Biochemist: The target is an SRPBCC family protein from Mucilaginibacter: MTTFESKKVINASPEAVYGFLSDFNNHGQLMPDSVQNWSASYNEAGFTVQNTIKLSLRITERVENKAVNITAVDNPPFPVQLNWVLEADSDKTNVTFSITAELNMMMKLVASGPLQKLADHETESLESLMRIS

The starting design is a 94-residue minibinder: SKWYDDLSEEDKQSVLYFAFILSFYLMEGVDDKKLKAAEKYFGKRLRAGILYYIVKQFLKNNPNISKKNREKFEKLAERFKKKDPEYAEYLENQ

A model of the two together, with the target as the first chain:
């Protein structure tokens, strides 16, 4: 198991951050431009990477104001978990986003940069979207 | 496709990994050195005609890539086709 982590201080309450993250319909706004055909419901999402690989995700656990945990489903190319952890910091939120994947040696070599960059994109996008509230 | 469905689970995984690496290269998350390493790694694990076909399908699915990247992938595909021309042609005609 290999974990890629990104942390940001979000200028919004844990309640506001959780409200945004707990609804998968909102996550399309966090996705990089390489993601196509984003489709979601409250609990599930599907999308395509570079018109080639279709991926499906499901929220598997919600801990009110503290966590949103997501798993890749429907035969992903490798096991993947996405975890949002929220910690109150006065009127702000310390957010930790993690991508945990089972990668072989070759994929660790070539995918570690892209997956870390994706993790950072997720927290940077969240920070940007919630800066004004 | 039948050629994909008949692969072992390990080889199916290799097909998906190689496709992801091409995508990561377009997103600038994989440099030329790592792409070359992937070519060598997967060249030992999958027949070259399959790797050729993956690159050609990727190009077909991504018509708006830069001229530089298109030329890079066409050269990559051509190297695979030269190693396994009959199977490459067979897959194209499927």
């Amino acid at each position: 198991m290999t974990t890629f982590e990104s942390k940001k201080v979000i200028n919004a309450s844990p309640e506001a951050v959780y409200g945004f993250l707990s609804d998968f319909n909102n996550h399309g706004q966090l996705m990089p431009d390489s993601v196509q055909n984003w489709s979601a419901s409250y609990n599930e999402a599907g999308f395509t990477v570079q018109n080639t690989i279709k991926l499906s995700l499901r929220i598997t656990e919600r801990v009110e104001n503290k966590a949103v945990n997501i798993t890749a489903v429907d035969n992903p190319p490798f096991p993947v978990q996405l975890n949002w952890v929220l910690e109150a910091d006065s009127d702000k939120t310390n957010v930790t986003f993690s991508i945990t994947a089972e990668l072989n040696m070759m994929m660790k070599l070539v995918a570690s940069g892209p997956l870390q960059k994706l993790a950072d994109h997720e927290t940077e996008s969240l920070e940007s979207l919630m800066r004004i509230s | 496709s039948k050629w994909y469905d008949d692969l072992s689970e390990e080889d199916k995984q290799s097909v998906l990994y190689f496709a992801f690496i091409l995508s990561f290269y377009l997103m600038e998350g994989v440099d030329d050195k790592k792409l070359k390493a992937a070519e060598k790694y997967f060249g030992k694990r999958l027949r070259a005609g399959i790797l050729y076909y993956i690159v050609k399908q990727f190009l077909k699915n991504n018509p708006n890539i830069s001229k530089k990247n298109r030329e890079k992938f066409e050269k990559l595909a051509e190297r695979f086709k030269k190693k396994d021309p009959e199977y490459a042609e067979y897959l194209e005609n499927q």

Where do they meet?

Structural biologist: Binder helix 2 lies across a hydrophobic surface that includes target I53, P77, M107 and V110. Helix 3 covers target M106, while helix 4 and the following loop meet target Q50 and N51. All structures and outcomes here are computed, with nothing measured in a lab. Each trial mutates the best binder so far, the template.

Biochemist: What is your best estimate: does F24P with Y41F strengthen, weaken or preserve binding?

Structural biologist: Weakens, by this estimate. F24 rests on target A111 and P114, and Y41 on target M106, but the variant cannot be placed reliably. Proline may disrupt helix 2, though the two effects are not separated.

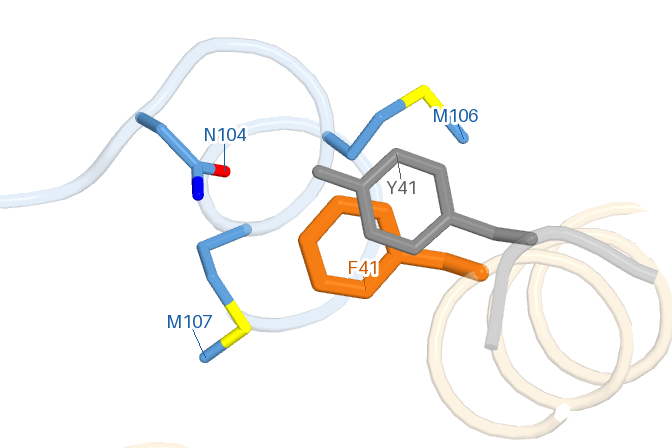
Y41F near target N104, M106 and M107, with the old side chain gray, the new one orange and target residues blue. Throughout, dashed lines are the polar contacts of just the one model drawn; the text goes by what most predictions agree on, which may be fewer bonds.

Biochemist: Does F20Q improve predicted binding?

Structural biologist: No, the prediction worsens. The F20 ring lies against target I53, L55, P77 and F78; with glutamine, no dependable pose emerges. A polar amide probably suits that greasy patch poorly.

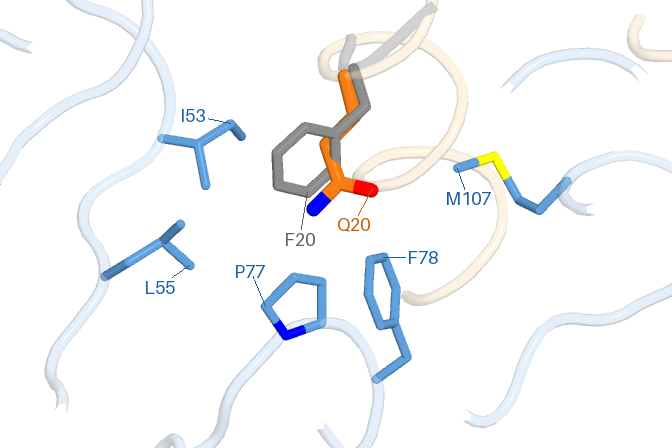
F20Q laid onto the earlier design's pose, beside target I53, L55, P77 and F78.

Biochemist: What happens to modelled affinity with L26S and N62Y?

Structural biologist: Modelled affinity falls. Both original residues touch target Q50, and N62 hydrogen-bonds to its backbone. The variant's placement is uncertain, so a loosened hold on that loop is only an inference.

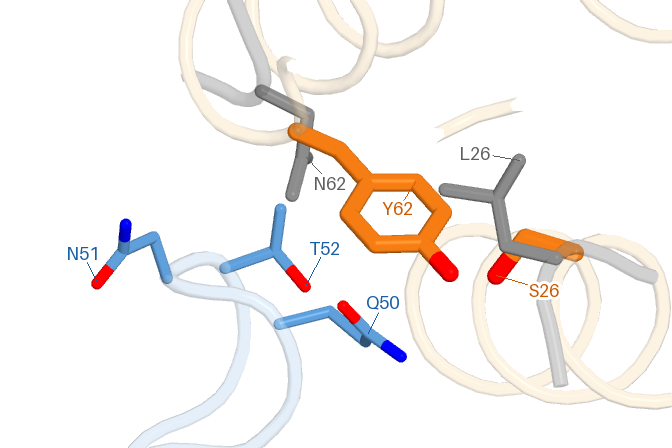
N62Y and L26S near target Q50, N51 and T52.

Biochemist: Is N61E expected to enhance binding?

Structural biologist: No, it is expected to reduce it. N61 sits against target N51 and hydrogen-bonds to it through the binder backbone. Glutamate leaves no clear pose; perhaps a charge is unwelcome here.

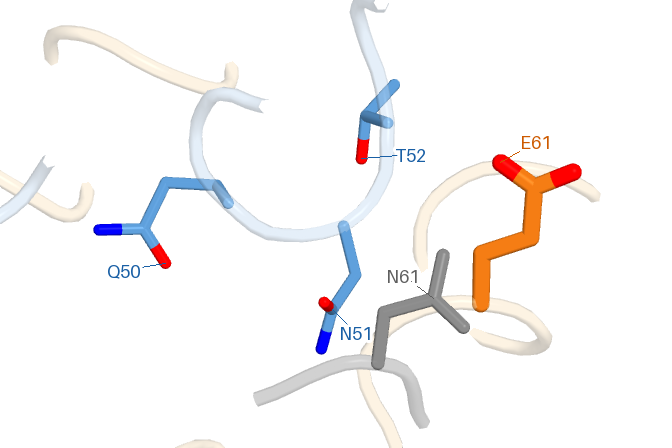
N61E beside target Q50, N51 and T52.

Biochemist: Does L16W with S23I reduce predicted binding?

Structural biologist: No, predicted binding increases greatly, and this becomes the template. S23 touches only target Q50, whereas I23 also reaches V49, T52 and I53, plausibly burying hydrophobic strand surface that serine cannot cover. W16 keeps target P77 and adds I53. This trial alone cannot divide the credit.

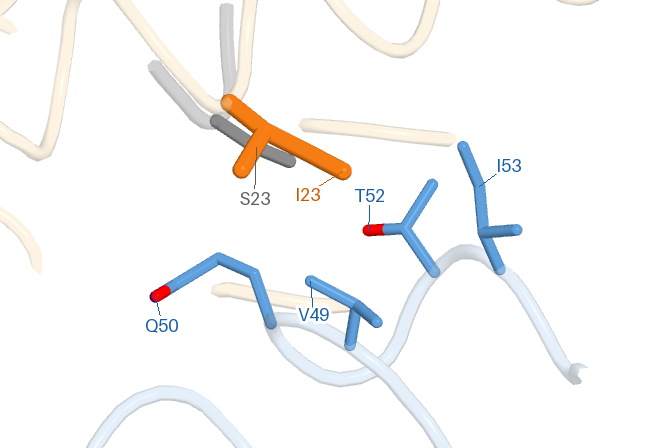
S23I among target V49, Q50, T52 and I53.

Biochemist: Would you estimate that Y17Q with I21A strengthens, weakens or preserves binding?

Structural biologist: Strengthens, by this estimate, and both are carried forward. Y17 leans on target F78, N104 and M107 and bonds to the E102 backbone. Q17 keeps target M107 and hydrogen-bonds to N104 and the P77 backbone, which may suit this partly polar spot. A21 gives up target M107 and only grazes V110. Either mutation could be responsible.

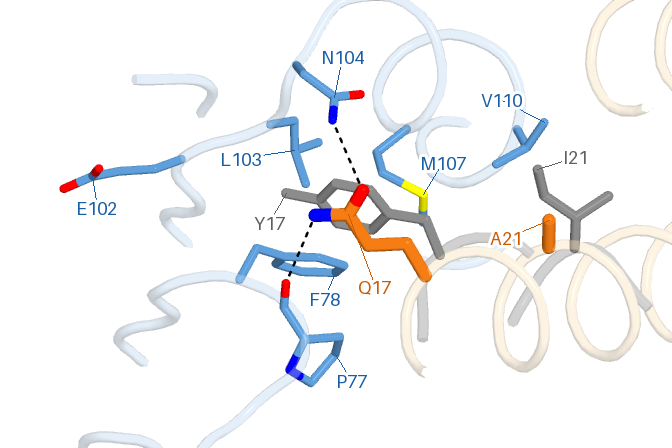
Y17Q and I21A near target P77, F78, N104, M107 and V110.

Biochemist: Does Y41L with F42I improve computed binding?

Structural biologist: No, computed binding is far worse. Both original rings cover target M106. L41 retains it and adds target M105, but I42 scarcely reaches it. The aromatic pair may cradle that methionine better than smaller, branched side chains.

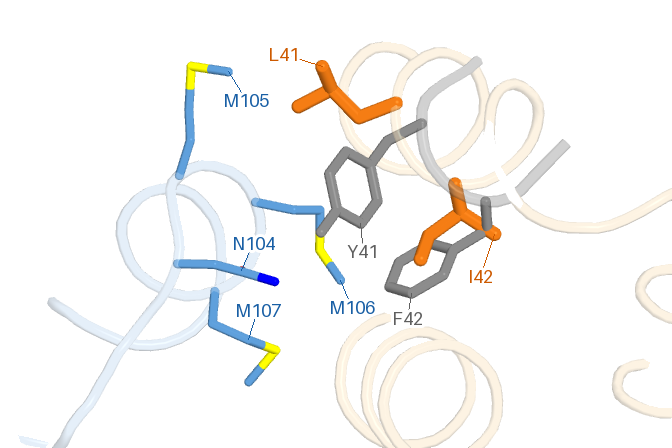
Y41L and F42I near target N104, M105, M106 and M107.

Biochemist: What happens to predicted affinity when F24I is introduced?

Structural biologist: It is predicted to hold steady, and the template keeps F24. The ring meets target V110, A111 and P114; isoleucine loses A111 but keeps the others, apparently supplying enough hydrophobic cover.

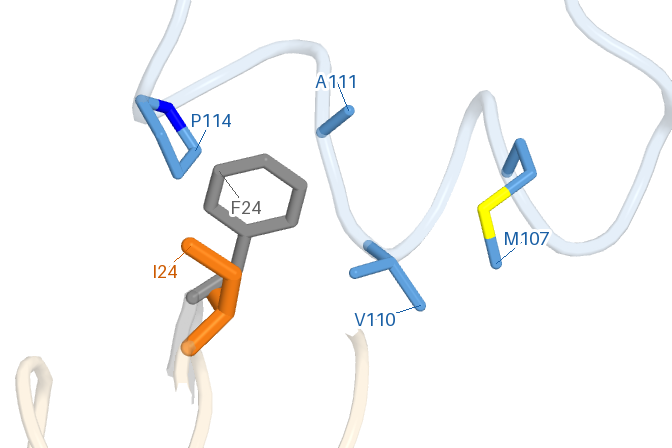
F24I beside target V110, A111 and P114.

Biochemist: Does the M27E and Y41F variant enhance modelled binding?

Structural biologist: No, it reduces modelled binding. M27 skims target S34 and P114, and E27 adds only a brush with target Q50. F41 stays on target M106. Binder L26 loses its contact with target Q50, and binder N62 a hydrogen bond to it, so the new charge may unsettle that loop, though the missing hydroxyl could also matter.

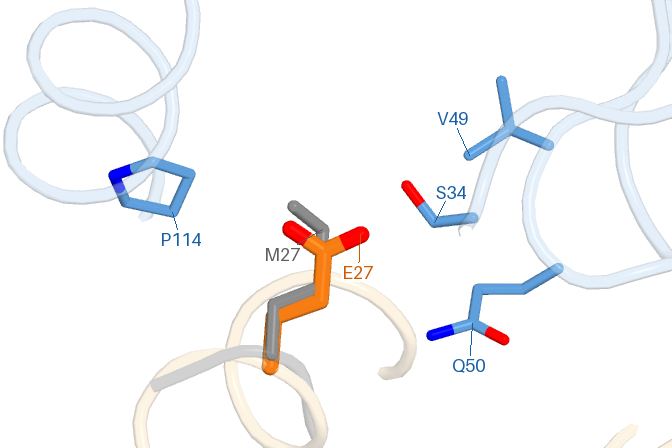
M27E near target S34, Q50 and P114.

Biochemist: Is N61T predicted to reduce binding?

Structural biologist: No, binding holds in the prediction. Threonine, also small and polar, keeps the contact with target N51 and adds a hydrogen bond to T52, without evident benefit. The template retains N61.

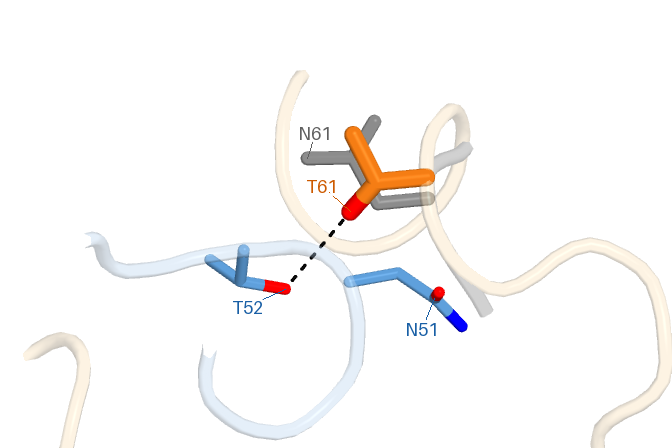
N61T beside target N51 and T52.

Biochemist: What is your estimate for W16L: stronger, weaker or preserved binding?

Structural biologist: Stronger, by this estimate, so leucine returns to the template. It keeps target P77 and gives up tryptophan's contact with I53, while binder F42 gains target M107. The contacts don't clearly explain the gain, but the result suggests that S23I drove the earlier paired improvement.

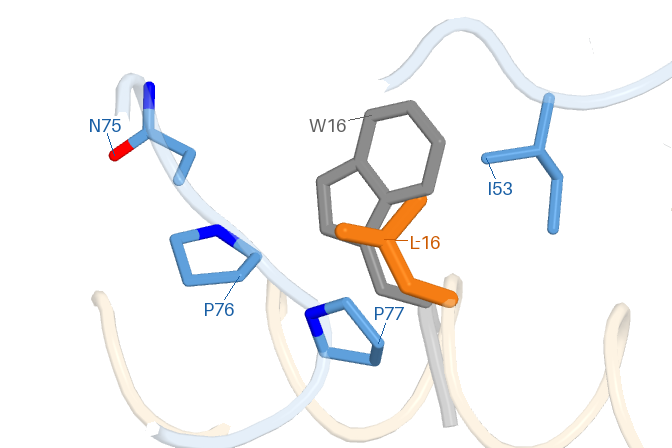
W16L near target I53, N75, P76 and P77.

Biochemist: Does F20Y with A37R improve predicted binding?

Structural biologist: No, it makes predicted binding worse. F20 spans target V49, I53, L55 and P77, while tyrosine holds only I53 and P77, perhaps because its hydroxyl resists burial. R37 settles against target L109, which alanine hardly reaches, and may share the blame.

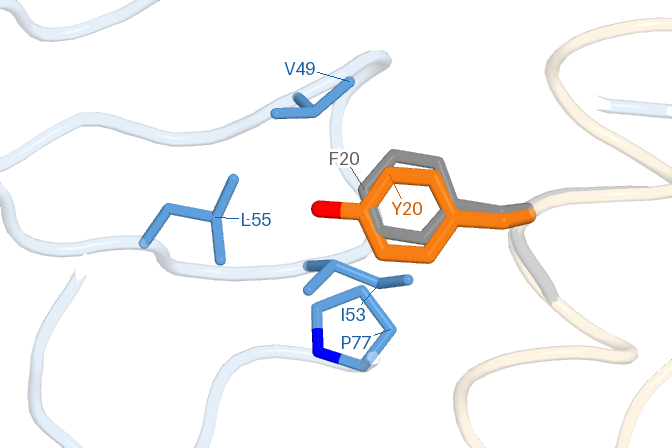
F20Y among target V49, I53, L55 and P77.

Biochemist: How does computed affinity respond to F24V with N62Y?

Structural biologist: Computed affinity falls. V24 trades target A111 for V110. Y62 keeps hydrogen bonds to target T52 and the Q50 backbone but loses the one to the Q50 side chain. Binder F20 also slips off target V49 and L55, so the cost may be spread across the interface.

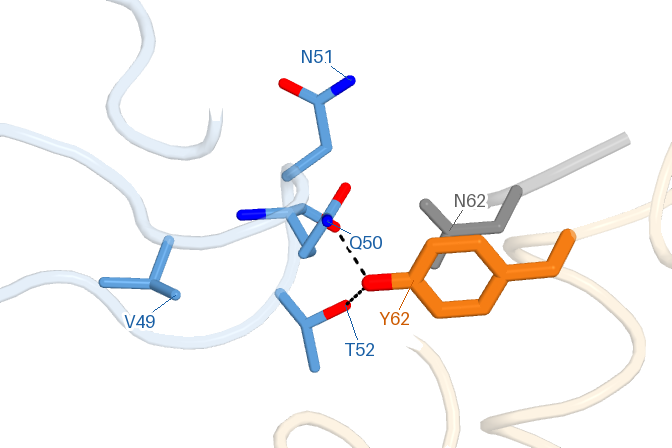
N62Y near target Q50, N51 and T52.

Biochemist: Is Q17F with Y41W expected to enhance binding?

Structural biologist: No, expected binding drops. F17 lies against target P77, F78, N104 and M107, and W41 stays on target M106. However, the template's Q17 and Y41 both hydrogen-bond to target N104, and those bonds vanish along with the one to the target P77 backbone. Extra bulk seems a poor substitute.

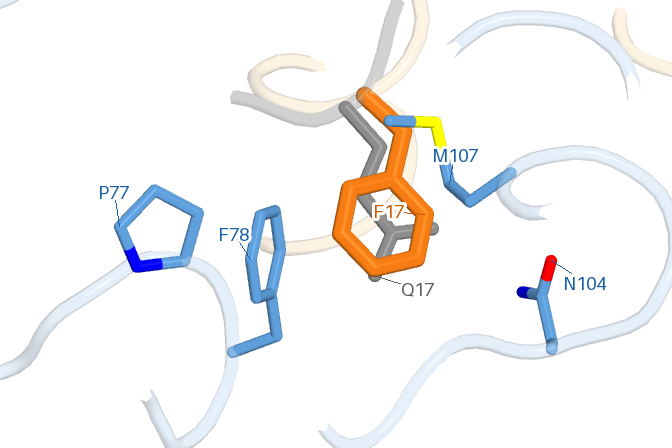
Q17F among target P77, F78, N104 and M107.

Biochemist: Does F20V with F24L reduce modelled binding?

Structural biologist: Yes, modelled binding drops sharply. V20 keeps target I53 and P77 but misses V49 and L55, while L24 keeps phenylalanine's partners and adds target V110. Binder I23 also loses target V49, and binder L26 loses target Q50, suggesting poorer seating along that side.

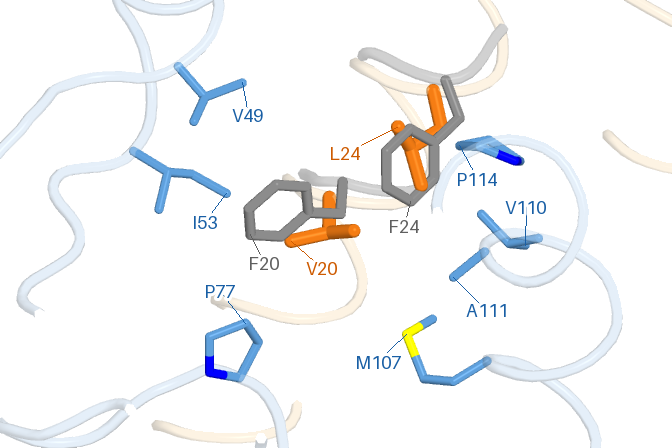
F20V and F24L near target V49, I53, P77, V110 and P114.

Biochemist: By your estimate, does L16F with N61R strengthen, weaken or preserve binding?

Structural biologist: Weakens, by this estimate. F16 touches target P77 just as leucine does. R61 stays against target N51 but loses the hydrogen bond to its backbone, a possible cause that this pairing cannot isolate.

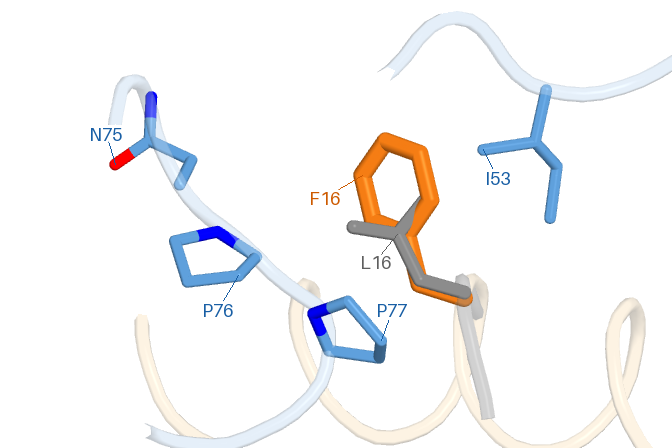
L16F near target I53, N75, P76 and P77.

Biochemist: Does F20G with G29M improve predicted binding?

Structural biologist: No, the prediction is roughly neutral, and the template stays. G20 abandons the ring's hydrophobic patch, merely grazing target I53. M29 reaches target P114 and K117 from a loop position that previously made only glancing contact. That might compensate, but the contacts don't settle why losing the ring costs so little here.

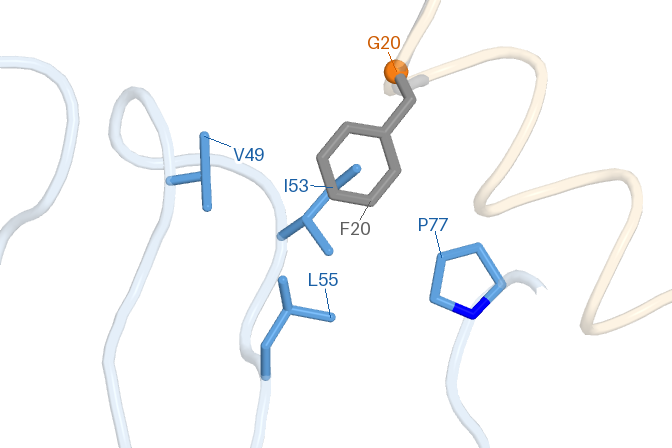
F20G beside target V49, I53, L55 and P77.

Biochemist: What happens to expected affinity with K34W and N62T?

Structural biologist: Expected affinity falls steeply. W34 keeps lysine's contact with target L109 and adds V110. T62 has no stable partner, forfeiting asparagine's hydrogen bonds to target Q50 and T52. Threonine may be too short to reach them, though the bulky tryptophan could contribute too.

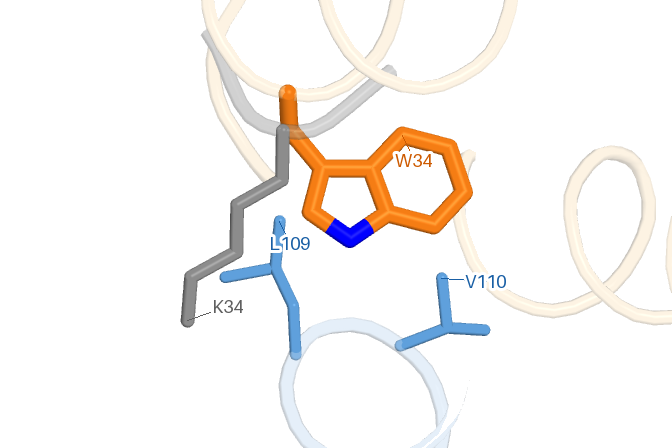
K34W beside target L109 and V110.

Biochemist: Does the Q17Y and A37F variant enhance computed binding?

Structural biologist: No, it greatly reduces computed binding. Y17 meets target F78 and M107 but lacks glutamine's hydrogen bonds to N104 and the P77 backbone. F37 presses on target M106 and L109, where alanine makes little contact. Lost bonds, crowding or both could explain it.

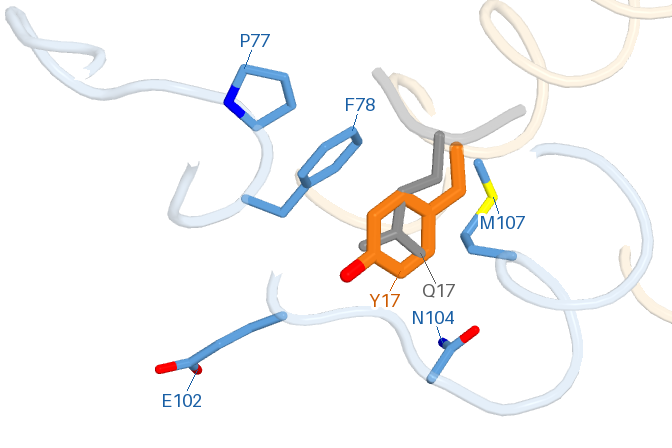
Q17Y among target P77, F78, N104 and M107.

Biochemist: Which design ranks highest overall?

Structural biologist: The one carrying Y17Q, I21A and S23I, predicted to bind far better than the start: SKWYDDLSEEDKQSVLQFAFALIFYLMEGVDDKKLKAAEKYFGKRLRAGILYYIVKQFLKNNPNISKKNREKFEKLAERFKKKDPEYAEYLENQ

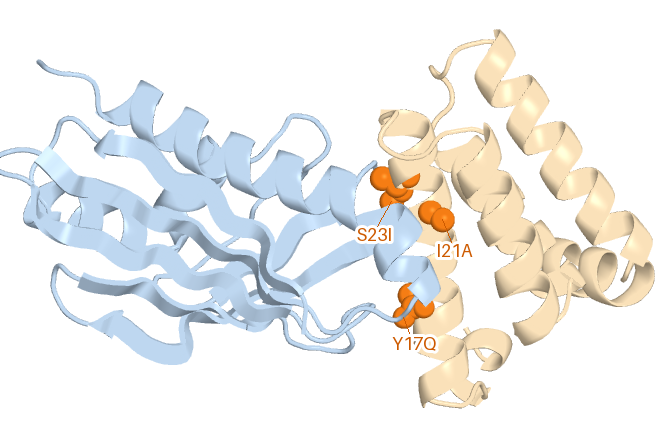
The whole final complex, with the target pale blue, the binder pale orange and side chains that differ from the start as orange spheres.

Biochemist: So what does this target want from a binder?

Structural biologist: The predictions favor a hydrophobic face on helix 2, flanked by neutral hydrogen-bonding groups. That means isoleucine at binder position 23 against target V49 and I53, and leucine over tryptophan at 16 against target P77. Phenylalanine suits binder position 20, although glycine is tolerated alongside G29M, and either phenylalanine or isoleucine serves at 24.

Around that face, they favor binder Q17, paired with a small A21, bonding to target N104 and the P77 backbone. Binder Y41 and F42 give target M106 an aromatic cover. Target Q50, N51 and T52 are best met by asparagine at binder position 62 and asparagine or threonine at 61.

They disfavor glutamine at binder position 20 and glutamate at 61. On evidence from paired mutations only, they also argue against rings at 17, proline at 24, replacing N62 and shrinking the aromatic pair at 41 and 42.